# Designing an antibody against a GCN5-related N-acetyltransferase

The target is a bacterial GCN5-related N-acetyltransferase: MIHIRPADKRDAPTVFPWRNSENVRKSSLSSQKINWEAHNAWFNASLLSQEKRLFMIESQNMAVGCLRFDFLENDAVEISIYLDPLQCGKGYGKEGLLQGIAWLSNAGFNFKKIIAKILPENVISKALFQSVGFNPKYEVFELELT

The starting antibody Fv, with its heavy chain (HC) and light chain (LC) each numbered sequentially: VH: QVQLQESGAEVMKPGASVKISCKATGYISTNGIYEWVKQRPGHGLEWIGEIFPSNNYIYYNEKFKGKATFTADTSSNTAYMQLSSLTSEDSAVYYCARKVNRNYYWGQGTTLTVSS VL: DIELTQSPATLSVTPGDSVSLSCRASQSVRKNLHWYQQKSHESPRLLIKYASELDSGIPSRFSGSGSGTDFTLSINSVETEDFGMYFCQQVRGKPITFGGGTKLEIK

In silico complex, binder last:
Amino acid sequence: MIHIRPADKRDAPTVFPWRNSENVRKSSLSSQKINWEAHNAWFNASLLSQEKRLFMIESQNMAVGCLRFDFLENDAVEISIYLDPLQCGKGYGKEGLLQGIAWLSNAGFNFKKIIAKILPENVISKALFQSVGFNPKYEVFELELT
Amino acid sequence: QVQLQESGAEVMKPGASVKISCKATGYISTNGIYEWVKQRPGHGLEWIGEIFPSNNYIYYNEKFKGKATFTADTSSNTAYMQLSSLTSEDSAVYYCARKVNRNYYWGQGTTLTVSS
Amino acid sequence: DIELTQSPATLSVTPGDSVSLSCRASQSVRKNLHWYQQKSHESPRLLIKYASELDSGIPSRFSGSGSGTDFTLSINSVETEDFGMYFCQQVRGKPITFGGGTKLEIK
């Protein structure tokens, strides 16, 4: 059984290695690891932002993941999930998403859809989000210019 | 069709604690968020915070951290707010409200009087 | 915190007048603003949700408009039952906040 709770600044060290995972780094312009100072600044700014909501996913008082909601233009909310790599395969991702979506749906925000941005090669995340009812919509192709 | 019934008026001495209840009845979803609001004459409405019992999400307005504590009993559809270390500034009407999707329901209010 | 400023503080009118009440937010709340009526010794009554959506059972003489930081509650042809306090509430940012209120009173 898991539950979610609002994140606070003491969670930044816990989330750091999850966010610094190979999957997250592949989505940046640089393949280099995120340094602690940049992560801590981002994390604390996210806690203060009215356009973001951060939650910890906990099992038996142990942090197993982090949920993030980003409130976007045009009545959309982006959801992101970071799991402890050592806690994968235990259903925590699915249950965390379901509980986060339940909270979001009842919190009284004015929005029309929830989106997830998933890299084409991330088959694990695709399966996870499809398991809670997300459907793929489109792909983004880029041409890099020098 | 959803009704919120708060506990009755309270008269308390400074330094005491009080626990106000908010019971939801009627056709109710298990996924409701309970909110608490303070109203003093001349001070308008102040949001104290909220609790989502389904996943133990709690958020306190910073002004009320250490003053208010939220709990809930999902089996009885009842939310509770405890106010501690009461002072005359805590004399007010306290409302609970319940939010489900785009619907809002308000309790009748609980009048708290703190006097020596 | 997102501050809500309501104006005027008091509005004195004769039944049959049409009025507009203003609510201004210190930062954008998009459409996440509600309007309440509160009569003496009663709980708040939701009138308008999400800036412009009339709540169930509210008379059509009430309407809301606005987005971002500037919002208006309009009452066409005020009736005697409409006198009381009116509050705006933003639900975009935490903590959730209310305006200071506008008292609508008989002239």
């Amino acid at each position: 059984m898991i539950h979610i709770r609002p994140a606070d600044k003491r969670d930044a060290p816990t989330v750091f290695p999850w966010r610094n995972s190979e999957n997250v780094r592949k989505s940046s312009l640089s393949s280099q690891k995120i340094n602690w100072e940049a992560h801590n600044a981002w994390f604390n700014a996210s806690l203060l932002s009215q356009e973001k909501r951060l939650f910890m996913i906990e099992s038996q008082n142990m942090a197993v993941g982090c949920l993030r909601f980003d409130f976007l233009e045009n009545d959309a909310v982006e959801i992101s999930i970071y799991l402890d790599p050592l806690q994968c395969g235990k259903g925590y991702g699915k249950e965390g998403l379901l509980q986060g979506i339940a909270w979001l749906s009842n919190a009284g925000f004015n929005f029309k859809k929830i989106i997830a941005k998933i890299l084409p090669e991330n088959v694990i995340s695709k399966a996870l989000f499809q398991s809670v009812g997300f459907n793929p919509k489109y792909e983004v192709f880029e041409l890099e210019l020098t | 069709q959803v009704q919120l019934q708060e506990s009755g008026a309270e008269v308390m001495k400074p330094g005491a604690s009080v626990k106000i209840s908010c019971k939801a009845t009627g056709y109710i979803s298990t996924n409701g968020i309970y909110e608490w609001v303070k109203q003093r004459p001349g001070h308008g409405l102040e949001w104290i915070g909220e609790i989502f019992p389904s996943n133990n999400y709690i958020y306190y307005n910073e002004k009320f951290k250490g003053k208010a504590t939220f709990t809930a009993d999902t089996s009885s559809n009842t939310a509770y707010m405890q106010l501690s270390s009461l002072t005359s500034e805590d004399s007010a009407v306290y409302y609970c409200a319940r939010k489900v999707n785009r619907n809002y329901y308000w309790g009748q209010g609980t009048t708290l009087t703190v006097s020596s | 915190d997102i501050e809500l400023t309501q104006s005027p503080a008091t509005l004195s009118v004769t039944p049959g007048d049409s009025v507009s009440l203003s609510c201004r937010a210190s930062q954008s709340v998009r459409k996440n603003l509600h309007w309440y009526q509160q009569k003496s010794h009663e709980s708040p009554r939701l009138l308008i949700k999400y800036a412009s959506e009339l709540d169930s059972g509210i008379p059509s003489r009430f309407s809301g408009s606005g987005s971002g930081t500037d919002f208006t509650l309009s009452i066409n042809s005020v009736e005697t039952e409409d006198f009381g306090m009116y509050f705006c509430q933003q639900v975009r940012g935490k903590p959730i906040t209310f305006g200071g209120g506008t008292k609508l009173e008989i002239k």

All structures and binding outcomes here are computed predictions, not measurements from an assay.

## LC CDR3 and HC CDR1

Swapped into the starting design, R to F at LC position 92 greatly boosts predicted binding. The arginine in this CDR3 position forms a salt bridge with the target's E51 and rests against F71. Phenylalanine gives up the salt bridge but packs against Q50, E51 and F71, keeping the backbone hydrogen bond to R53. Nearby, LC R30 gains a hydrogen bond to the target's F71 backbone. Broad packing seems to be worth more here than a charge pair, and this variant becomes the reference.

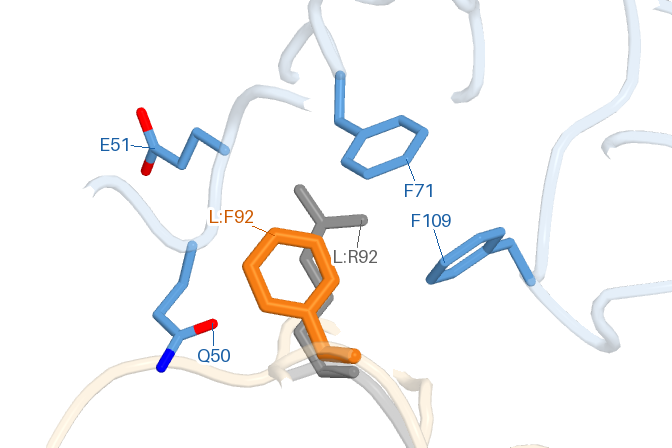
R to F at LC position 92, with the old side chain in gray, the new one in orange, and the target's Q50, E51, F71 and F109 in blue. These views use one predicted model apiece and draw its polar contacts as dashes; only those that persist from model to model count as bonds in the text.

In the presence of I to F at HC position 33, predicted binding is enhanced. Isoleucine in this CDR1 position lies against N106 and A107 on a target helix. The longer phenylalanine keeps both and also reaches W103, probably burying more nonpolar surface. The reference now carries both phenylalanines.

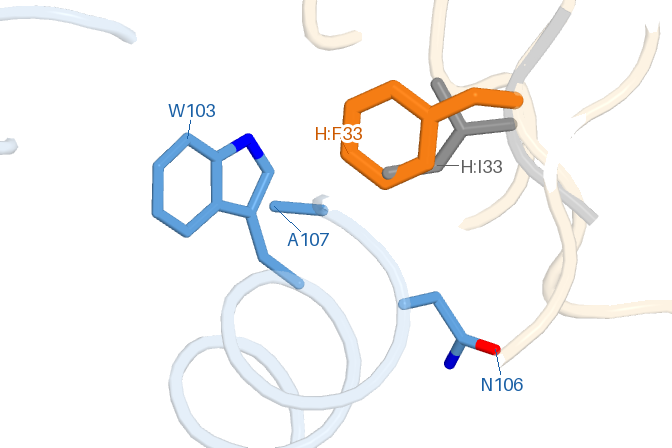
I to F at HC position 33, beside the target's W103, N106 and A107.

With F to I at LC position 92, the target is predicted to be engaged less well than by the reference. Isoleucine still touches the target's F71, and both it and LC Y50 pick up F109. However, the packing on Q50 and E51 disappears, as does the bond from LC R30 to the F71 backbone. Hydrophobicity alone is apparently no replacement for a broad, flat ring, so phenylalanine stays.

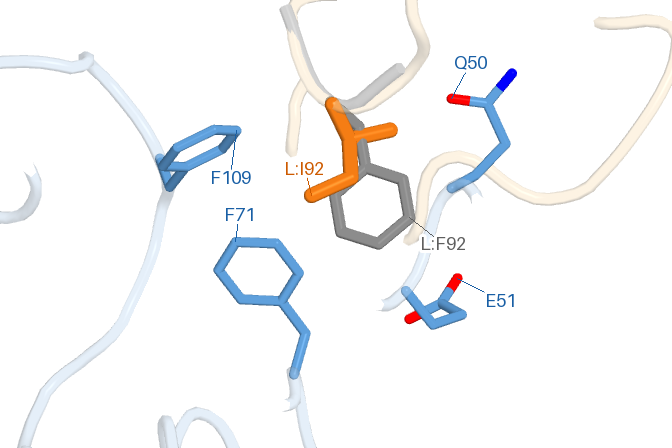
F to I at LC position 92, with the target's Q50, E51, F71 and F109.

## The HC loops at the target's helix and strands

V to M at HC position 100 is computed to be binding-neutral. Both side chains only graze the target's N106 from CDR3, so methionine's extra length finds no evident use. The reference keeps valine.

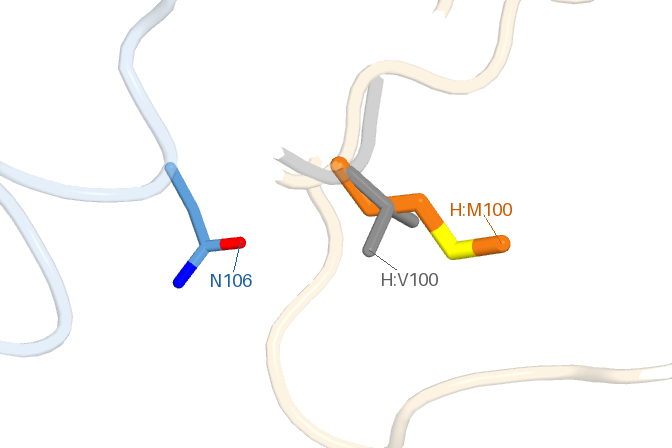
V to M at HC position 100, near the target's N106.

Swapping I to V at HC position 58 does not alter predicted binding. This CDR2 residue has only marginal contact with the target's P6 in either form, which is probably why one carbon fewer goes unnoticed. Isoleucine remains.

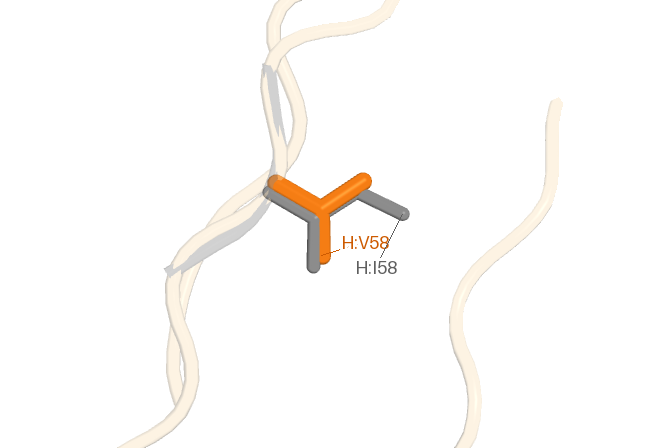
I to V at HC position 58, with no target residue close enough to be drawn.

In the presence of F to W at HC position 33, predicted binding is sharply diminished. Phenylalanine nestles against the target's W103, N106 and A107, whereas the tryptophan variant cannot be placed on the target with confidence, leaving no reliable contacts to compare. A plausible reading is that the site has room for more than isoleucine but not for a double ring. The substitution is dropped.

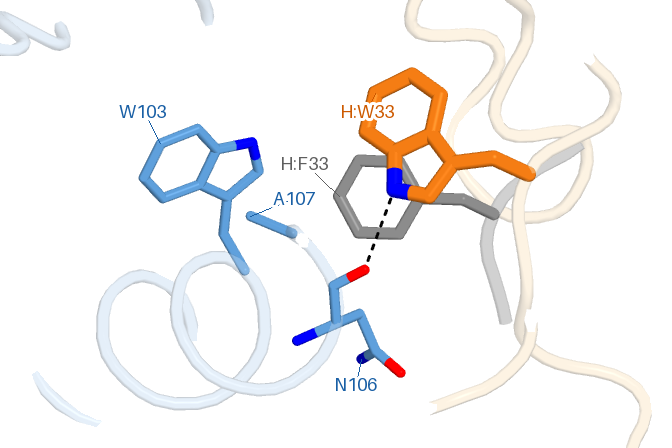
F to W at HC position 33, shown with the target's W103, N106 and A107.

With Y to A at HC position 104, the modelled variant engages the target about as well as the reference. This CDR3 tyrosine just brushes the target's G108, and alanine makes no lasting contact. HC R102 picks up a hydrogen bond to the target's N110, with no clear benefit. The ring seems to add little, though the reference retains it.

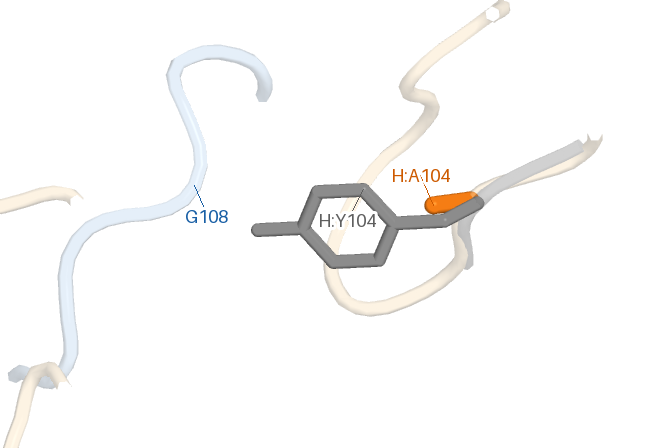
Y to A at HC position 104, near the target's G108.

Y to E at HC position 57 is a predicted loss for binding. Tyrosine in this CDR2 position covers a nonpolar patch formed by the target's P6, F55 and W103. Glutamate still meets P6 and W103, and even hydrogen-bonds to the latter, but loses F55. Its neighbors loosen too: HC F52 leaves the target's A102, and HC N55 loses its packing and hydrogen bond with Q99. A charge is probably costly against this patch, and tyrosine stays.

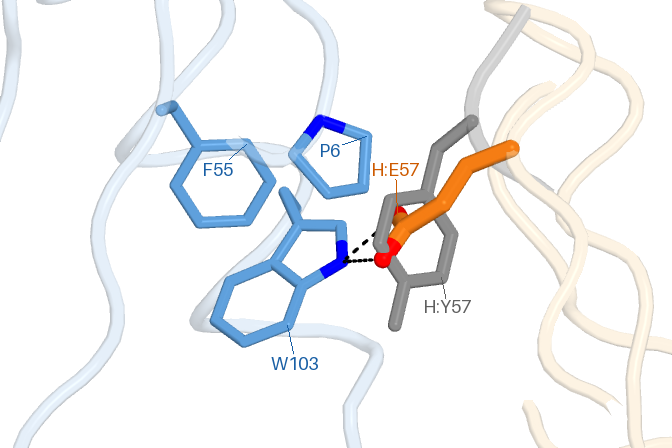
Y to E at HC position 57, facing the target's P6, F55 and W103.

Swapped into the reference, N to T at HC position 31 leaves predicted binding about the same. The backbone of this CDR1 asparagine hydrogen-bonds to the target's N106, while threonine makes only a glancing contact there. That bond appears to be dispensable, but the substitution brings no advantage and is not kept.

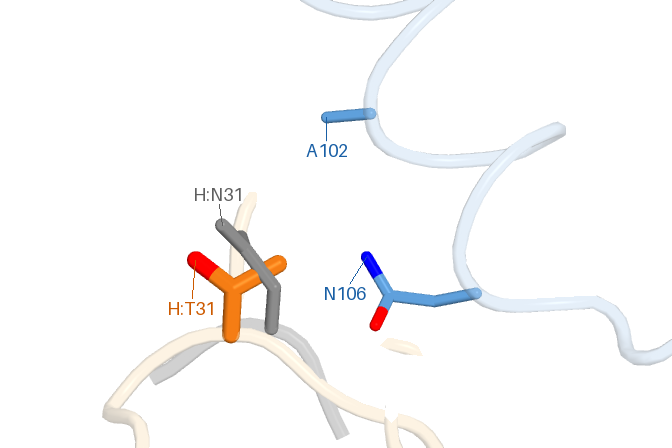
N to T at HC position 31, near the target's A102 and N106.

## LC CDR3 and the loop around the target's Q50

In the presence of P to V at LC position 95, binding is predicted to improve. Neither residue holds a steady contact with the target, and the differences show up in the residues just before it. The backbone of LC G93 gains a hydrogen bond to the target's R53. LC K94 gains hydrogen bonds to the backbone of L47 and S49, and its positive charge no longer sits close to that of R53.

Proline restricts the shape of a backbone, so replacing it may let the loop settle into a better fit. This variant becomes the reference.

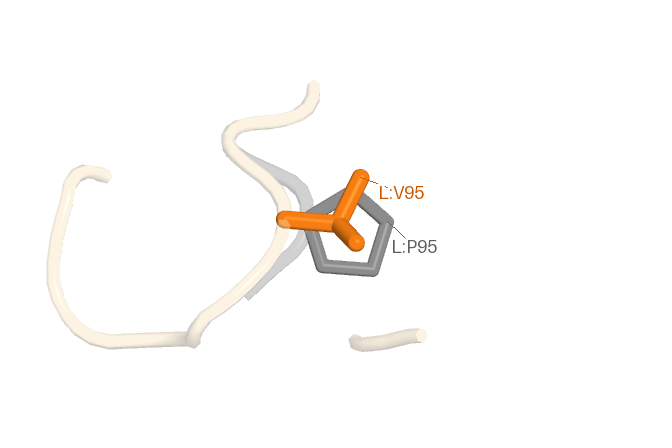
P to V at LC position 95, where no target residue lies close enough to be drawn.

## HC CDR3 and CDR2

With Y to E at HC position 104, predicted engagement of the target matches that of the reference. Tyrosine's faint contact with the target's G108 goes, and HC K99 stops packing against A107. Since alanine is tolerated too, this position probably lies outside the working interface. The reference is unchanged.

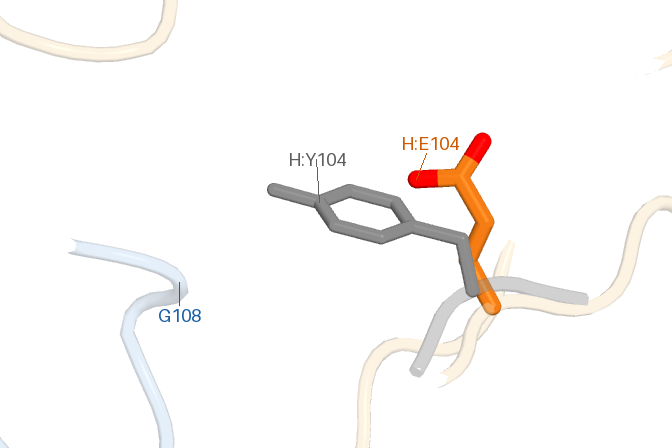
Y to E at HC position 104, shown with the target's G108.

F to M at HC position 52 is expected to be binding-neutral. Phenylalanine in this CDR2 position lies across the target's A102, W103 and N106. Methionine holds on to A102 and W103, although HC N55 loses touch with the target's I4. A flexible nonpolar chain seems to cover enough of the helix to stand in for the ring. Phenylalanine is retained.

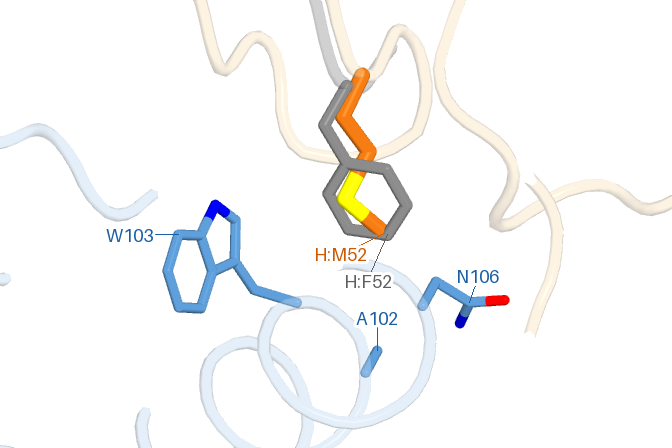
F to M at HC position 52, against the target's A102, W103 and N106.

## LC CDR3 beside the target's F71

Swapped into the reference, F to Q at LC position 92 impairs predicted binding. Glutamine keeps the backbone hydrogen bond to the target's R53 and adds a bond to the Q50 backbone, but gives up the packing on Q50, E51 and F71. As with arginine, a polar interaction apparently cannot make up for the surface that phenylalanine covers. The substitution is set aside.

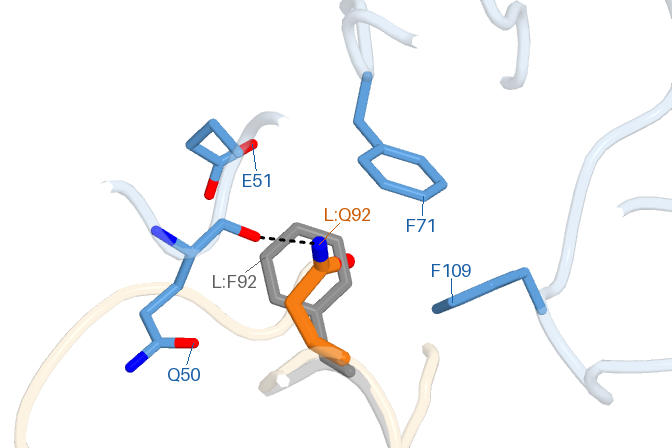
F to Q at LC position 92, with the target's Q50, E51, F71 and F109.

## Across the HC loops

In the presence of Y to I at HC position 57, predicted binding appears unaffected. Isoleucine preserves tyrosine's packing on the target's P6, F55 and W103 and adds I4. Elsewhere, LC R30 meets the target's E73, and LC K94 bonds to the K52 backbone but again comes near the like charge of R53. Taken with the glutamate variant, this suggests that the patch needs nonpolar cover, which need not be aromatic. The reference keeps tyrosine.

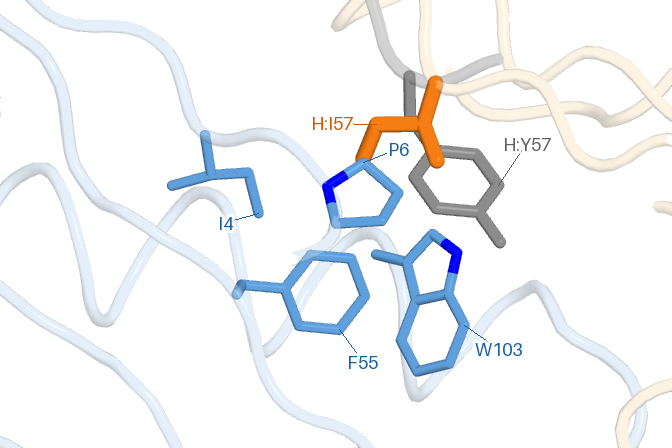
Y to I at HC position 57, facing the target's I4, P6, F55 and W103.

With N to G at HC position 101, the target is engaged about as well as by the reference in the prediction. This CDR3 residue hydrogen-bonds to the target's N106 through its backbone, which glycine does equally well. The side chain seems optional, though asparagine stays.

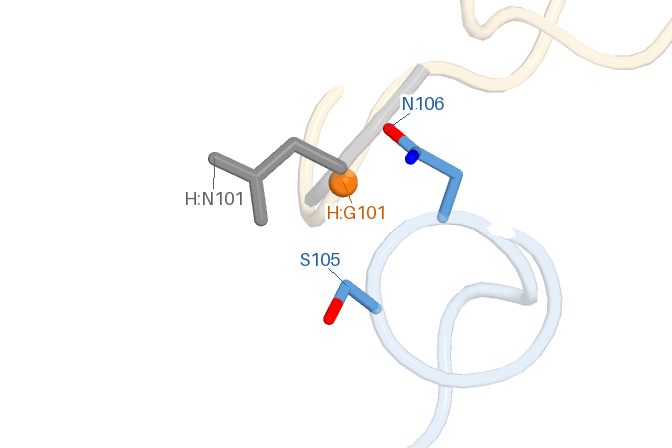
N to G at HC position 101, beside the target's S105 and N106.

N to Q at HC position 31 is predicted to be neutral for binding. The backbone hydrogen bond to the target's N106 gives way to light contact with A102 and N106. Like threonine, glutamine suggests that little depends on this bond, and it is not adopted.

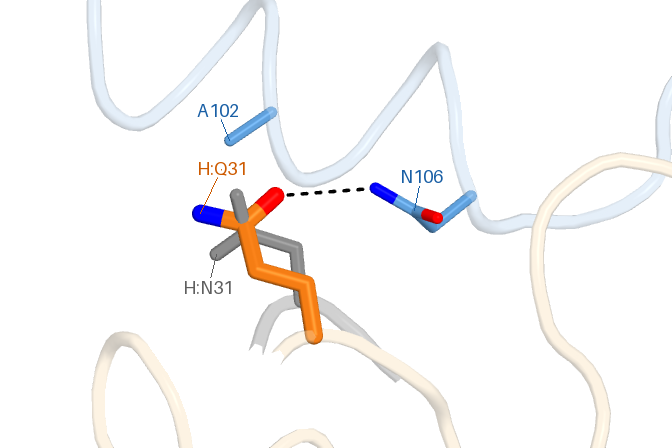
N to Q at HC position 31, near the target's A102 and N106.

## The whole interface

The best design combines R to F at LC position 92, I to F at HC position 33 and P to V at LC position 95. It has a confidently modelled interface and is predicted to bind far better than the starting antibody.

Its sequence is: VH: QVQLQESGAEVMKPGASVKISCKATGYISTNGFYEWVKQRPGHGLEWIGEIFPSNNYIYYNEKFKGKATFTADTSSNTAYMQLSSLTSEDSAVYYCARKVNRNYYWGQGTTLTVSS VL: DIELTQSPATLSVTPGDSVSLSCRASQSVRKNLHWYQQKSHESPRLLIKYASELDSGIPSRFSGSGSGTDFTLSINSVETEDFGMYFCQQVFGKVITFGGGTKLEIK

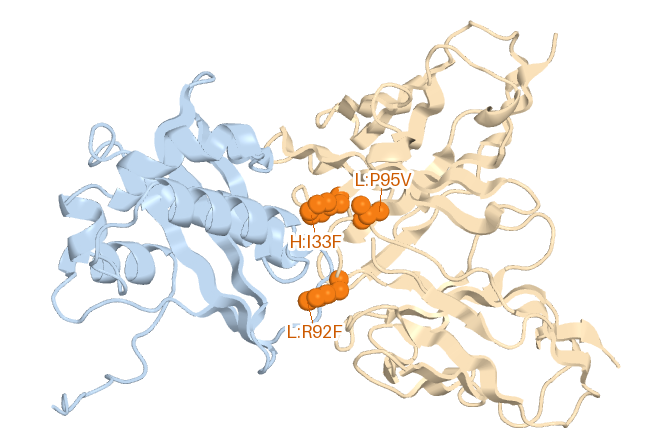
The final complex, with the target in pale blue, the antibody in pale orange and the side chains that differ from the start as orange spheres.

The predictions favor well-fitted nonpolar side chains on two parts of this target. Around its Q50, E51 and F71, they prefer phenylalanine at LC position 92 to arginine, isoleucine or glutamine. Valine in place of proline at LC position 95 seems to help LC G93 and K94 hydrogen-bond along the adjoining stretch of the target.

On the helix bearing the target's W103 and the strands beside it, they favor phenylalanine at HC position 33, phenylalanine or methionine at HC position 52, and tyrosine or isoleucine at HC position 57. HC positions 31, 58, 100, 101 and 104 tolerate the substitutions tried but gain nothing from them. The changes to avoid, by these predictions, are the bulk of tryptophan at HC position 33, the charge of glutamate at HC position 57, and trading the ring's packing at LC position 92 for a polar bond.